Target, a glycosyltransferase family 4 protein from Pseudomonas aeruginosa: MSSSDLVRHVQVLKEQGVFVVIYAGAHGEPNALEGLVRSAGLLRERGASIRIILVGKGECKEQLKAIAAQDASGLVEFFDQQPKETIMAVLKLASAGYISLKSEPIFRFGVSPNKLWDYMLVGLPVIFACKAGNDPVSDYDCGVSADPDAPEDITAAIFRLLLLSEDERRTMGQRGRDAVLEHYTYESLALQVLNALADGRAA

Starting nanobody, numbered sequentially along its chain: EVQLVESGGGLVQAGESLRLSCAASGSILSNYFAGWYRQPPGKQREGVAAIARDGETDYAESVKGRFAISKANAKNTVYLQMNSLRPEDTAVYYCKVQVPYGVYWGQGTQVTVSS

Predicted structure:
């Protein structure tokens, strides 16, 4: 499916009021996506208007498709790897971004700062499914946390986001965006001050 | 097409109770996720309570222990029992119903709690 097809598909879902959870990234064992895919069956039983969209490739993708087909929920959709600009466009349309990491990721150490920062930068509430000691999503109150290995916990996280109004989710996502923008602004200003002091001249 | 009609709002004194109803009309909904939302004067709309098709519920912290959401699937109706009402519960209350193919909102019912 082409890049324009994915954006158009998510636009239609948004217009229908469907809650879109997006994962964009590798589909490997360290990414711990089985819990998300299994949560679809539980979400179907809960009756919410939801879609889980997985974009990317990896060694677990066919296994994940088989799991999705077995539960027959119809809520999980898989798309091929997409260009960055397409992903950013889709993120702006989605309802929440999913990110996960196995508690012991030896070979594919998992949560890329860029992926988390991409979600936060567009103001997307984040489902942070990592057992890490640091939880920036909780620190900035810009999403909800879940155990990546517990489909019931992931389901509860999505349900908590559904309780929020659209306004409340937008405010939540804005907290994440503000945190990212503040970080970049602070680093820029600090470097300018340090450079001015090192050169011994007034800026 | 599904239409949602809220009823049961009104003016009450602090400490009293109200029960809101949200009836679905225009079609039969047998499997739905539903919620109650409110918009206090001068504030953004906020979530109050939600109930899943399987009966699982969730509540905003400000109403836990005082409000109870329920539904009667045979009547296509969702209820919000509001006990121990406070002046800060004053708002327009909206019903939302989600189905696999869409999301529907009611027109709202005013609840006013005087001190």
């Amino acid at each position: 499916m082409s890049s324009s097809d994915l954006v158009r598909h998510v636009q239609v879902l948004k217009e229908q009021g469907v809650f879109v959870v997006i994962y964009a990234g590798a589909h490997g064992e360290p990414n711990a996506l089985e819990g998300l895919v299994r949560s679809a069956g539980l979400l179907r039983e809960r009756g919410a208007s939801i879609r889980i969209i997985l974009v990317g490739k990896g060694e677990c993708k066919e296994q994940l498709k088989a799991i999705a087909a077995q539960d027959a929920s119809g809520l999980v959709e898989f798309f091929d790897q997409q260009p960055k600009e397409t992903i950013m466009a889709v993120l702006k349309l989605a309802s929440a971004g999913y990110i996960s990491l196995k508690s012991e990721p030896i070979f594919r150490f998992g949560v890329s700062p860029n992926k988390l920062w991409d979600y936060m930068l567009v103001g997307l509430p984040v489902i942070f499914a990592c057992k890490a000691g640091n939880d920036p999503v909780s620190d900035y109150d810009c999403g909800v946390s879940a155990d990546p290995d517990a489909p019931e916990d992931i389901t509860a996280a999505i349900f908590r986001l559904l309780l929020l109004s659209e306004d409340e989710r937008r405010t939540m996502g804005q907290r994440g965006r503000d945190a990212v923008l503040e970080h970049y602004t602070y680093e820029s200003l600090a470097l300018q001050v340090l450079n001015a002091l090192a050169d011994g001249r007034a800026a | 097409e599904v239409q949602l009609v809220e009823s049961g709002g009104g003016l009450v004194q602090a400490g009293e109770s109200l029960r809101l109803s949200c009836a679905a009309s225009g079609s039969i909904l047998s499997n739905y996720f539903a919620g109650w939302y409110r918009q206090p004067p001068g504030k953004q709309r906020e979530g109050v309570a939600a109930i899943a098709r399987d009966g699982e519920t969730d509540y905003a912290e400000s109403v836990k222990g005082r409000f109870a959401i329920s539904k009667a699937n045979a009547k296509n109706t969702v209820y919000l029992q509001m006990n121990s009402l406070r002046p800060e519960d004053t708002a327009v209350y909206y019903c939302k119903v989600q189905v696999p193919y869409g999301v529907y909102w009611g027109q709202g019912t005013q609840v006013t709690v005087s001190s």

All structures and changes in binding described here come from computation, not from measurement.

## Mutant 1

Q: Does the Y59W/V103S mutant retain, exceed or fall short of the starting nanobody's binding?

A: It is predicted to fall short. In CDR2, position 59 only grazes target L163, whether tyrosine or tryptophan. In CDR3, V103 rests against target G17, whereas S103 hydrogen-bonds to the backbone of target Q16 and G17. Elsewhere, binder Y32 gains contact with target G47, and binder K96 comes near the similarly charged target R169. Lost packing or charge repulsion may outweigh the new bonds. The starting nanobody remains the working design.

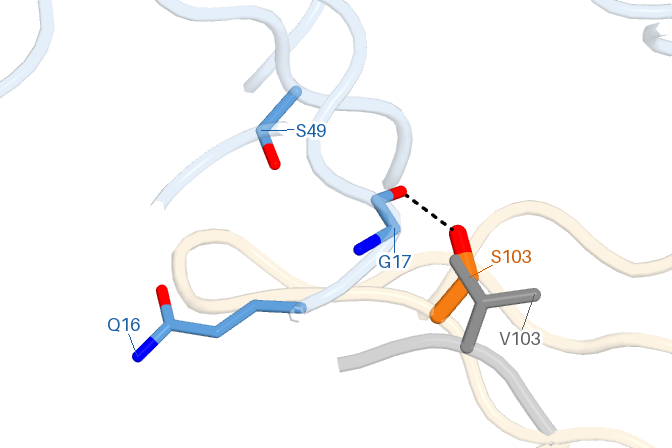
V103S is shown beside target Q16, G17 and S49, with the old side chain gray, the new one orange and target residues blue. The close-ups each come from a single predicted structure, whose polar contacts are dashed; the text counts only contacts that most of the models share.

## Mutant 2

Q: Would the T57I mutant outcompete the working design for the target?

A: No, it would be expected to lose. T57 in CDR2 brushes target F159, and isoleucine makes no lasting contact with the target. So small a change in contacts does not explain the loss.

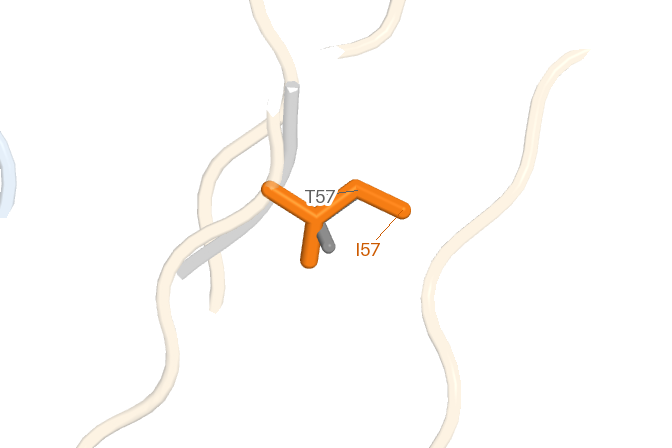
T57I is shown with no target residue near enough to draw.

## Mutant 3

Q: Does the A52D/R53E mutant retain less affinity than the working design?

A: Yes, its predicted affinity is far lower. In CDR2, A52 sits against target R46 and F159. R53 lies along target E45, R46 and G47, hydrogen-bonding to the backbone of target R44, E45 and R46. The mutant cannot be placed reliably on the target. Aspartate may bury a charge, and glutamate cannot donate hydrogen bonds as arginine does, but the two effects are not separated.

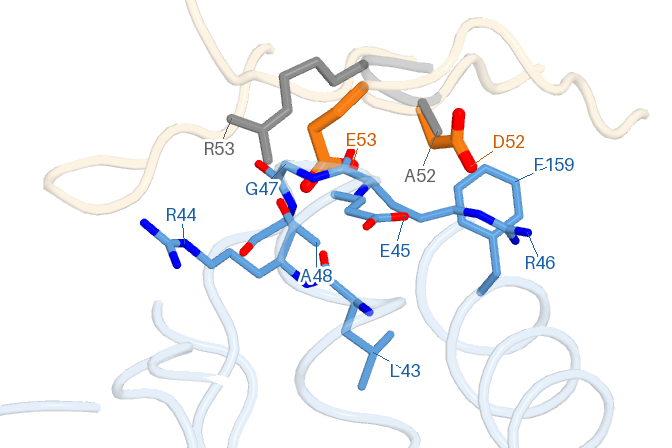
A52D and R53E are overlaid on the working design's pose, near target R44 through G47 and F159.

## Mutant 4

Q: Would the V99I/G102R/V103L mutant be a stronger or a weaker candidate for binding?

A: Much weaker, by prediction. In CDR3, the V99 backbone hydrogen-bonds to target S49, G102 skims target Q16 and S49, and V103 leans on target G17. No convincing complex emerges for the mutant. All three mutations add bulk, which may crowd a loop lying close to the target.

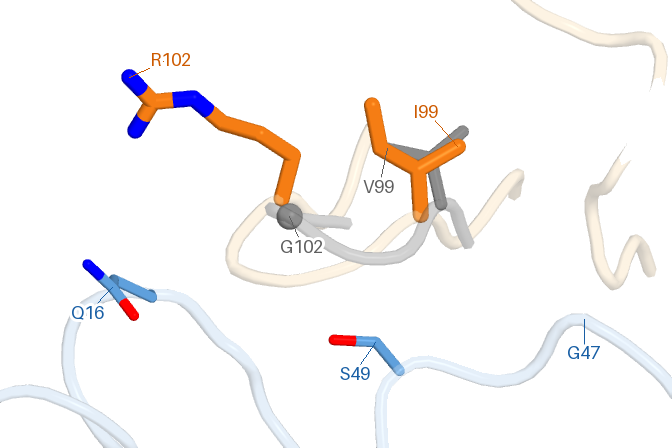
V99I and G102R are overlaid on the working design's pose, near target Q16, G47 and S49.

## Mutant 5

Q: Does the I51R mutant match, exceed or fall short of the working design's binding?

A: Its computed binding falls far short. I51 in CDR2 has only a glancing contact with target F159, yet with arginine the binding position becomes uncertain. The contacts do not account for this. This position usually faces into a nanobody's core, so a charge there might distort CDR2.

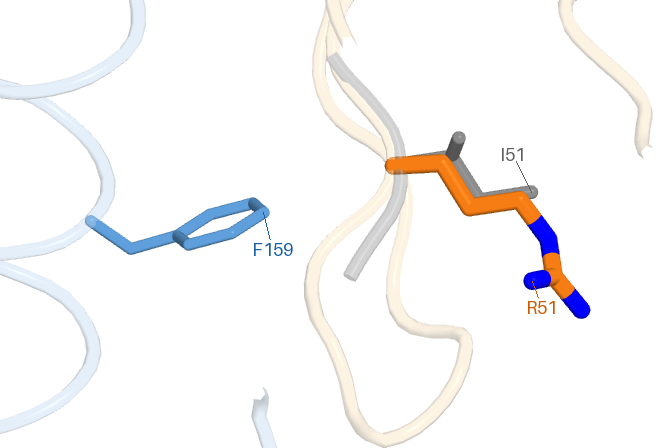
I51R is overlaid on the working design's pose, beside target F159.

## Mutant 6

Q: Would the Y32I/R53L/K96L mutant outcompete the working design?

A: No, it is predicted to lose heavily. Y32 in CDR1 lightly touches target G47, as K96 in CDR3 does target L162, while R53 bonds to the backbone of target R44 through R46. The mutant has no dependable bound arrangement. Leucine's inability to form side-chain hydrogen bonds at 53 is a plausible cause, though the other mutations may contribute.

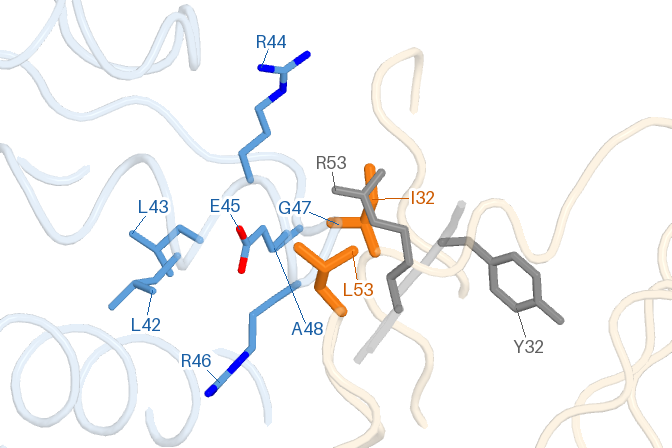
R53L and Y32I are overlaid on the working design's pose, along target L42 through A48.

## Mutant 7

Q: Does the R53Y/G102F mutant have less affinity than the working design?

A: Yes, it is modelled to have far less. Aromatic rings replace both the arginine that grips the backbone of target R44 through R46 and the glycine beside target Q16 and S49. The resulting complex is too uncertain to read contacts from, and either ring could be a poor fit.

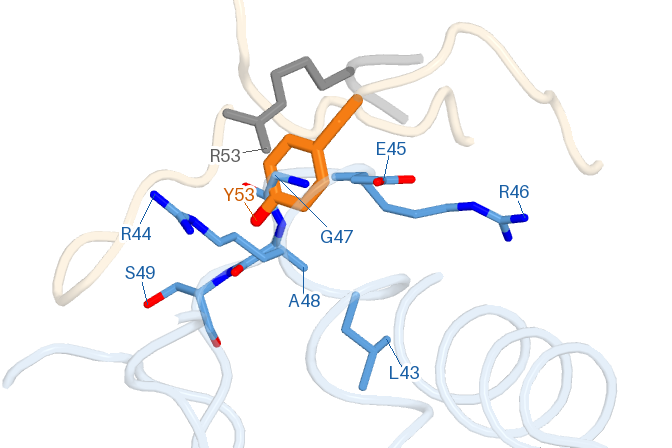
R53Y is overlaid on the working design's pose, along target L43 through S49.

## Mutant 8

Q: Would R53F alone make a stronger or a weaker candidate?

A: A much weaker one, the prediction suggests. Changing only this CDR2 residue leaves the nanobody without a trustworthy placement. R53 meets the end of a target helix at R44 through R46, where exposed backbone carbonyls would favor a positive hydrogen-bond donor. Phenylalanine probably fails to satisfy them, and the glutamate, leucine and tyrosine tried earlier also lack arginine's positive charge and multiple donors.

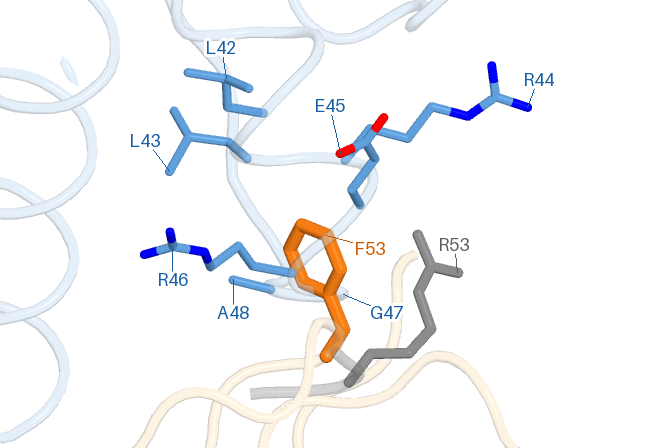
R53F is overlaid on the working design's pose, along target L42 through A48.

## Mutant 9

Q: Does the Q98A mutant retain, exceed or fall short of the working design's binding?

A: It is expected to fall short by a wide margin. Q98 in CDR3 makes only faint contacts with target G47, A48, S49 and L162, but the alanine mutant has no clear binding position. Those contacts hardly explain so large a loss. Glutamine may fill space or support the loop's shape.

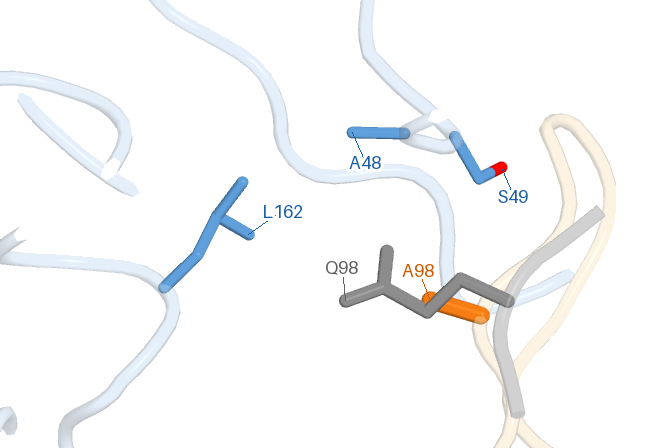
Q98A is overlaid on the working design's pose, near target A48, S49 and L162.

## Mutant 10

Q: Would the D54W mutant outcompete the working design?

A: No, the prediction puts it far behind. D54 in CDR2 forms a salt bridge with target R46, and with tryptophan no reliable complex is found. Losing the charge pair is a likely reason, although the large ring may also be hard to accommodate.

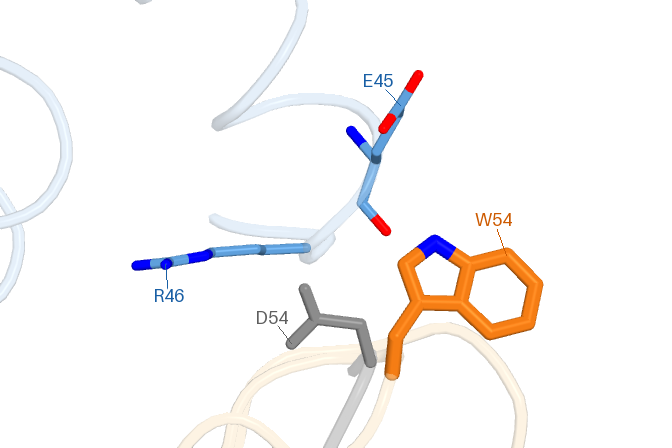
D54W is shown with target E45 and R46.

## Mutant 11

Q: Does the A52I mutant retain less affinity than the working design?

A: Yes, its computed affinity is much lower. Isoleucine contacts target R46 and F159 just as alanine does, so the partners alone offer no explanation. Space between them may be tight, with a larger side chain straining the fit of CDR2.

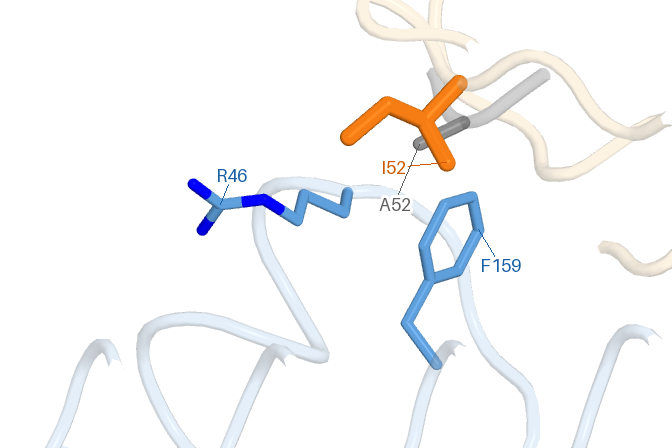
A52I is shown with target R46 and F159.

## Mutant 12

Q: Would the E56A/D58V mutant be a stronger or a weaker candidate?

A: Stronger, according to the prediction. In CDR2, E56 lies against target R46, whereas A56 only brushes target R46 and F159. V58 gives up aspartate's salt bridge to target R160 but packs against that residue and keeps the contacts with target F159 and L163. Binder Q98 also gains a hydrogen bond to the target G17 backbone. Less charge beside this partly hydrophobic patch may help, though neither mutation can be credited alone. Both enter the working design.

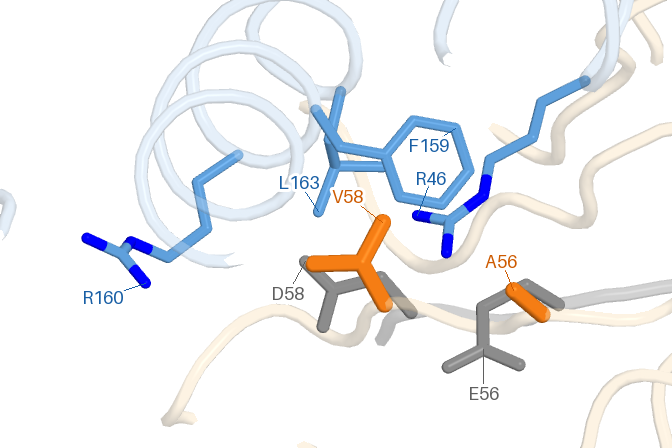
E56A and D58V are shown with target R46, F159, R160 and L163.

## Mutant 13

Q: With V99T added, does binding match, exceed or fall short of the new working design's?

A: It is predicted to exceed it. V99 now only grazes target Q16 and S49, and T99 restores the hydrogen bond to target S49 seen in the starting nanobody. That bond uses the binder's backbone, so threonine may act by repositioning CDR3. Binder V58 loses its packing against target F159. V99T is carried forward.

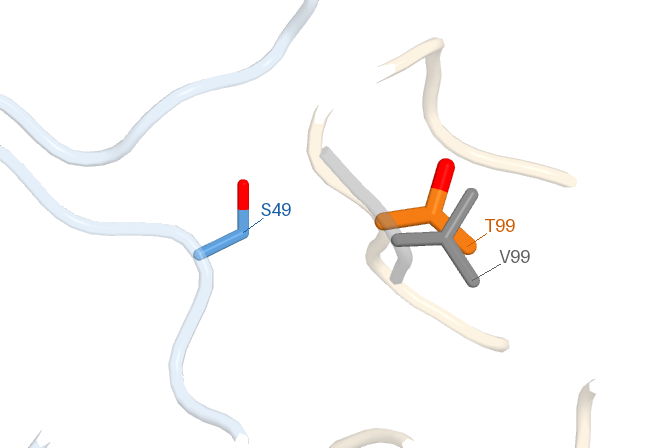
V99T is shown with target S49.

## Mutant 14

Q: Would the N31R mutant outcompete the working design?

A: Probably not, as they are modelled to be about evenly matched. Asparagine and arginine at this CDR1 position both just skim target G47, suggesting that the side chain contributes little. The working design keeps N31.

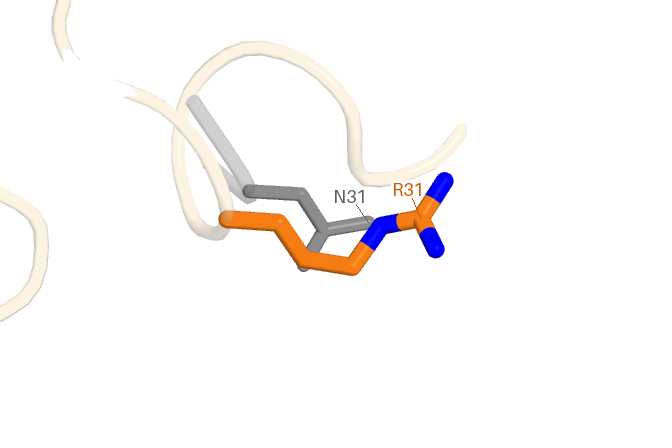
N31R is shown with no target residue near enough to draw.

## Mutant 15

Q: Does the F33T/A52G/V58D mutant retain less affinity than the working design?

A: No, it is predicted to hold more. In CDR1, T33 keeps phenylalanine's backbone hydrogen bond with target G47 and its packing against target F159. It loses the packing with target L162 but adds a bond to the target R46 backbone. G52 touches target R46 and F159 more lightly than alanine does. Restoring D58 brings back the salt bridge to target R160 and contact with target F159, while target L163 stays engaged.

Elsewhere, binder A50 settles against target F159 and binder A56 against target R46, although binder K64 nears the like charge of target R160. Smaller residues at 33 and 52 may let the surfaces close up, but no mutation's share is isolated. All three join the working design.

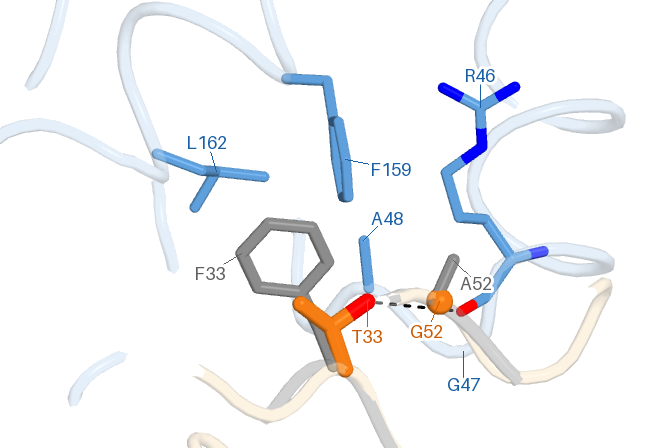
F33T and A52G are shown with target R46, G47, A48, F159 and L162.

## Mutant 16

Q: Would the P100R mutant be a stronger or a weaker candidate?

A: Far weaker, as computed. P100 in CDR3 makes marginal contact with target Q16 and S49, and the arginine mutant cannot be positioned with confidence. The contacts say little about why. Proline's rigidity may hold the loop so that its neighbors can reach the target.

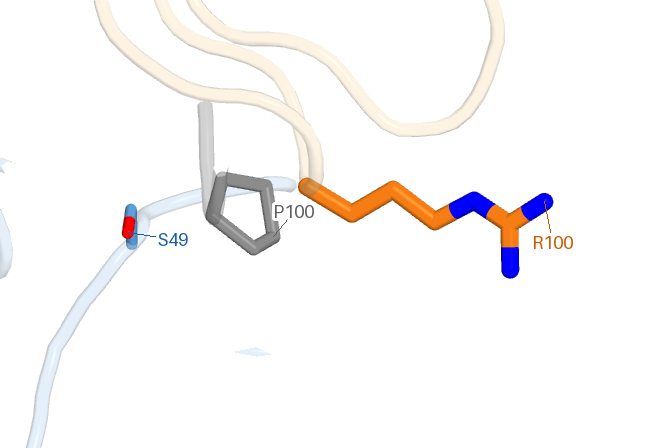
P100R is overlaid on the working design's pose, beside target S49.

## Mutant 17

Q: Does the P100E/G102A mutant retain, exceed or fall short of the working design's binding?

A: Its predicted binding falls far short. P100 skims target Q16 and S49, while G102 now shares a backbone hydrogen bond with target Q16. The mutant yields no credible complex. Proline and glycine both have unusual backbone preferences, so replacing either could reshape CDR3.

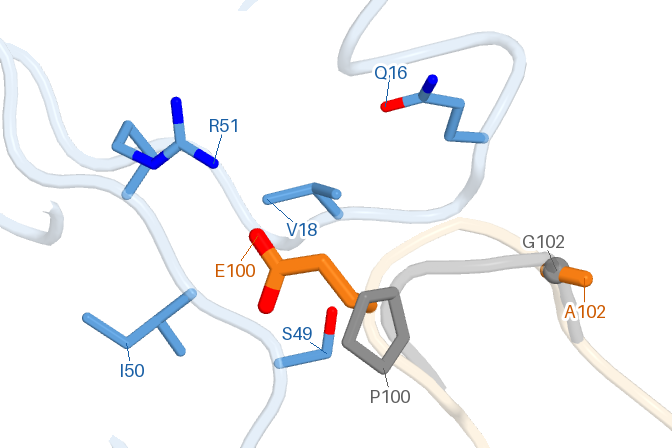
P100E and G102A are overlaid on the working design's pose, near target Q16, V18 and S49 through R51.

## Mutant 18

Q: Would the G52K/G102N mutant outcompete the working design?

A: No, it is expected to lose by a large margin. G52 lies lightly against target R46 and F159, and G102 pairs with the backbone of target Q16. How the mutant would sit is unresolved. Lysine is probably too large for position 52, in keeping with A52I, though losing G102 may also matter.

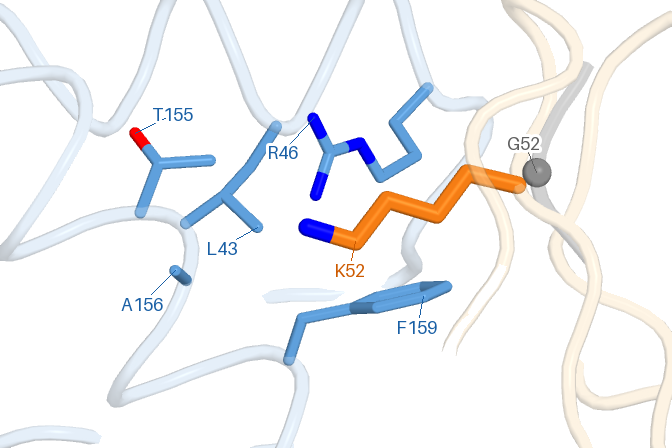
G52K is overlaid on the working design's pose, near target L43, R46, T155, A156 and F159.

## The resulting design

The best design overall is mutant 15, which differs from the start by F33T, A52G, E56A and V99T, with position 58 back to aspartate. It is predicted to bind far better than the starting nanobody, and its interface is modelled with confidence.

Its sequence: EVQLVESGGGLVQAGESLRLSCAASGSILSNYTAGWYRQPPGKQREGVAAIGRDGATDYAESVKGRFAISKANAKNTVYLQMNSLRPEDTAVYYCKVQTPYGVYWGQGTQVTVSS

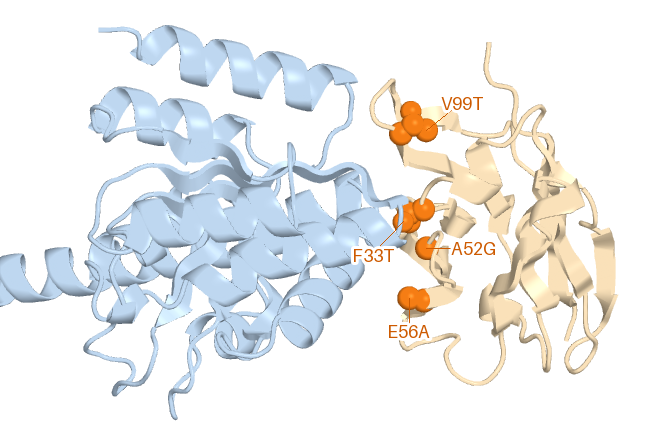
The whole final complex is shown with the target pale blue, the binder pale orange and the side chains that differ from the start as orange spheres.

## What this target wants

Around target R44 through G47, the predictions favor arginine at binder position 53 to bond with the backbone, and aspartate at 54 to pair with target R46. Beside target F159, they favor a very small residue at 52. The best combination has G52 with T33, A50 and A56, plus D58 bridging to target R160, although valine at 58 also appears in improved designs.

Along target Q16, G17 and S49, the predictions favor a CDR3 that makes hydrogen bonds involving the backbone, with Q98, T99 and P100. G102 and V103 also seem worth keeping, though neither is changed alone.

The framework completes the modelled interface. Binder Y37 bonds to the backbone of target L162 and L163, binder Q44 to target T171, and the backbones of binder R45 and G47 to target S165 and E168, respectively. No mutant tests these positions.

The predictions argue against bulk at 52, replacing R53 or D54, trimming Q98 to alanine, and putting arginine at 51 or 100. Light contact with the target does not make a position safe to change, since I51R, Q98A and P100R each cause a large predicted loss.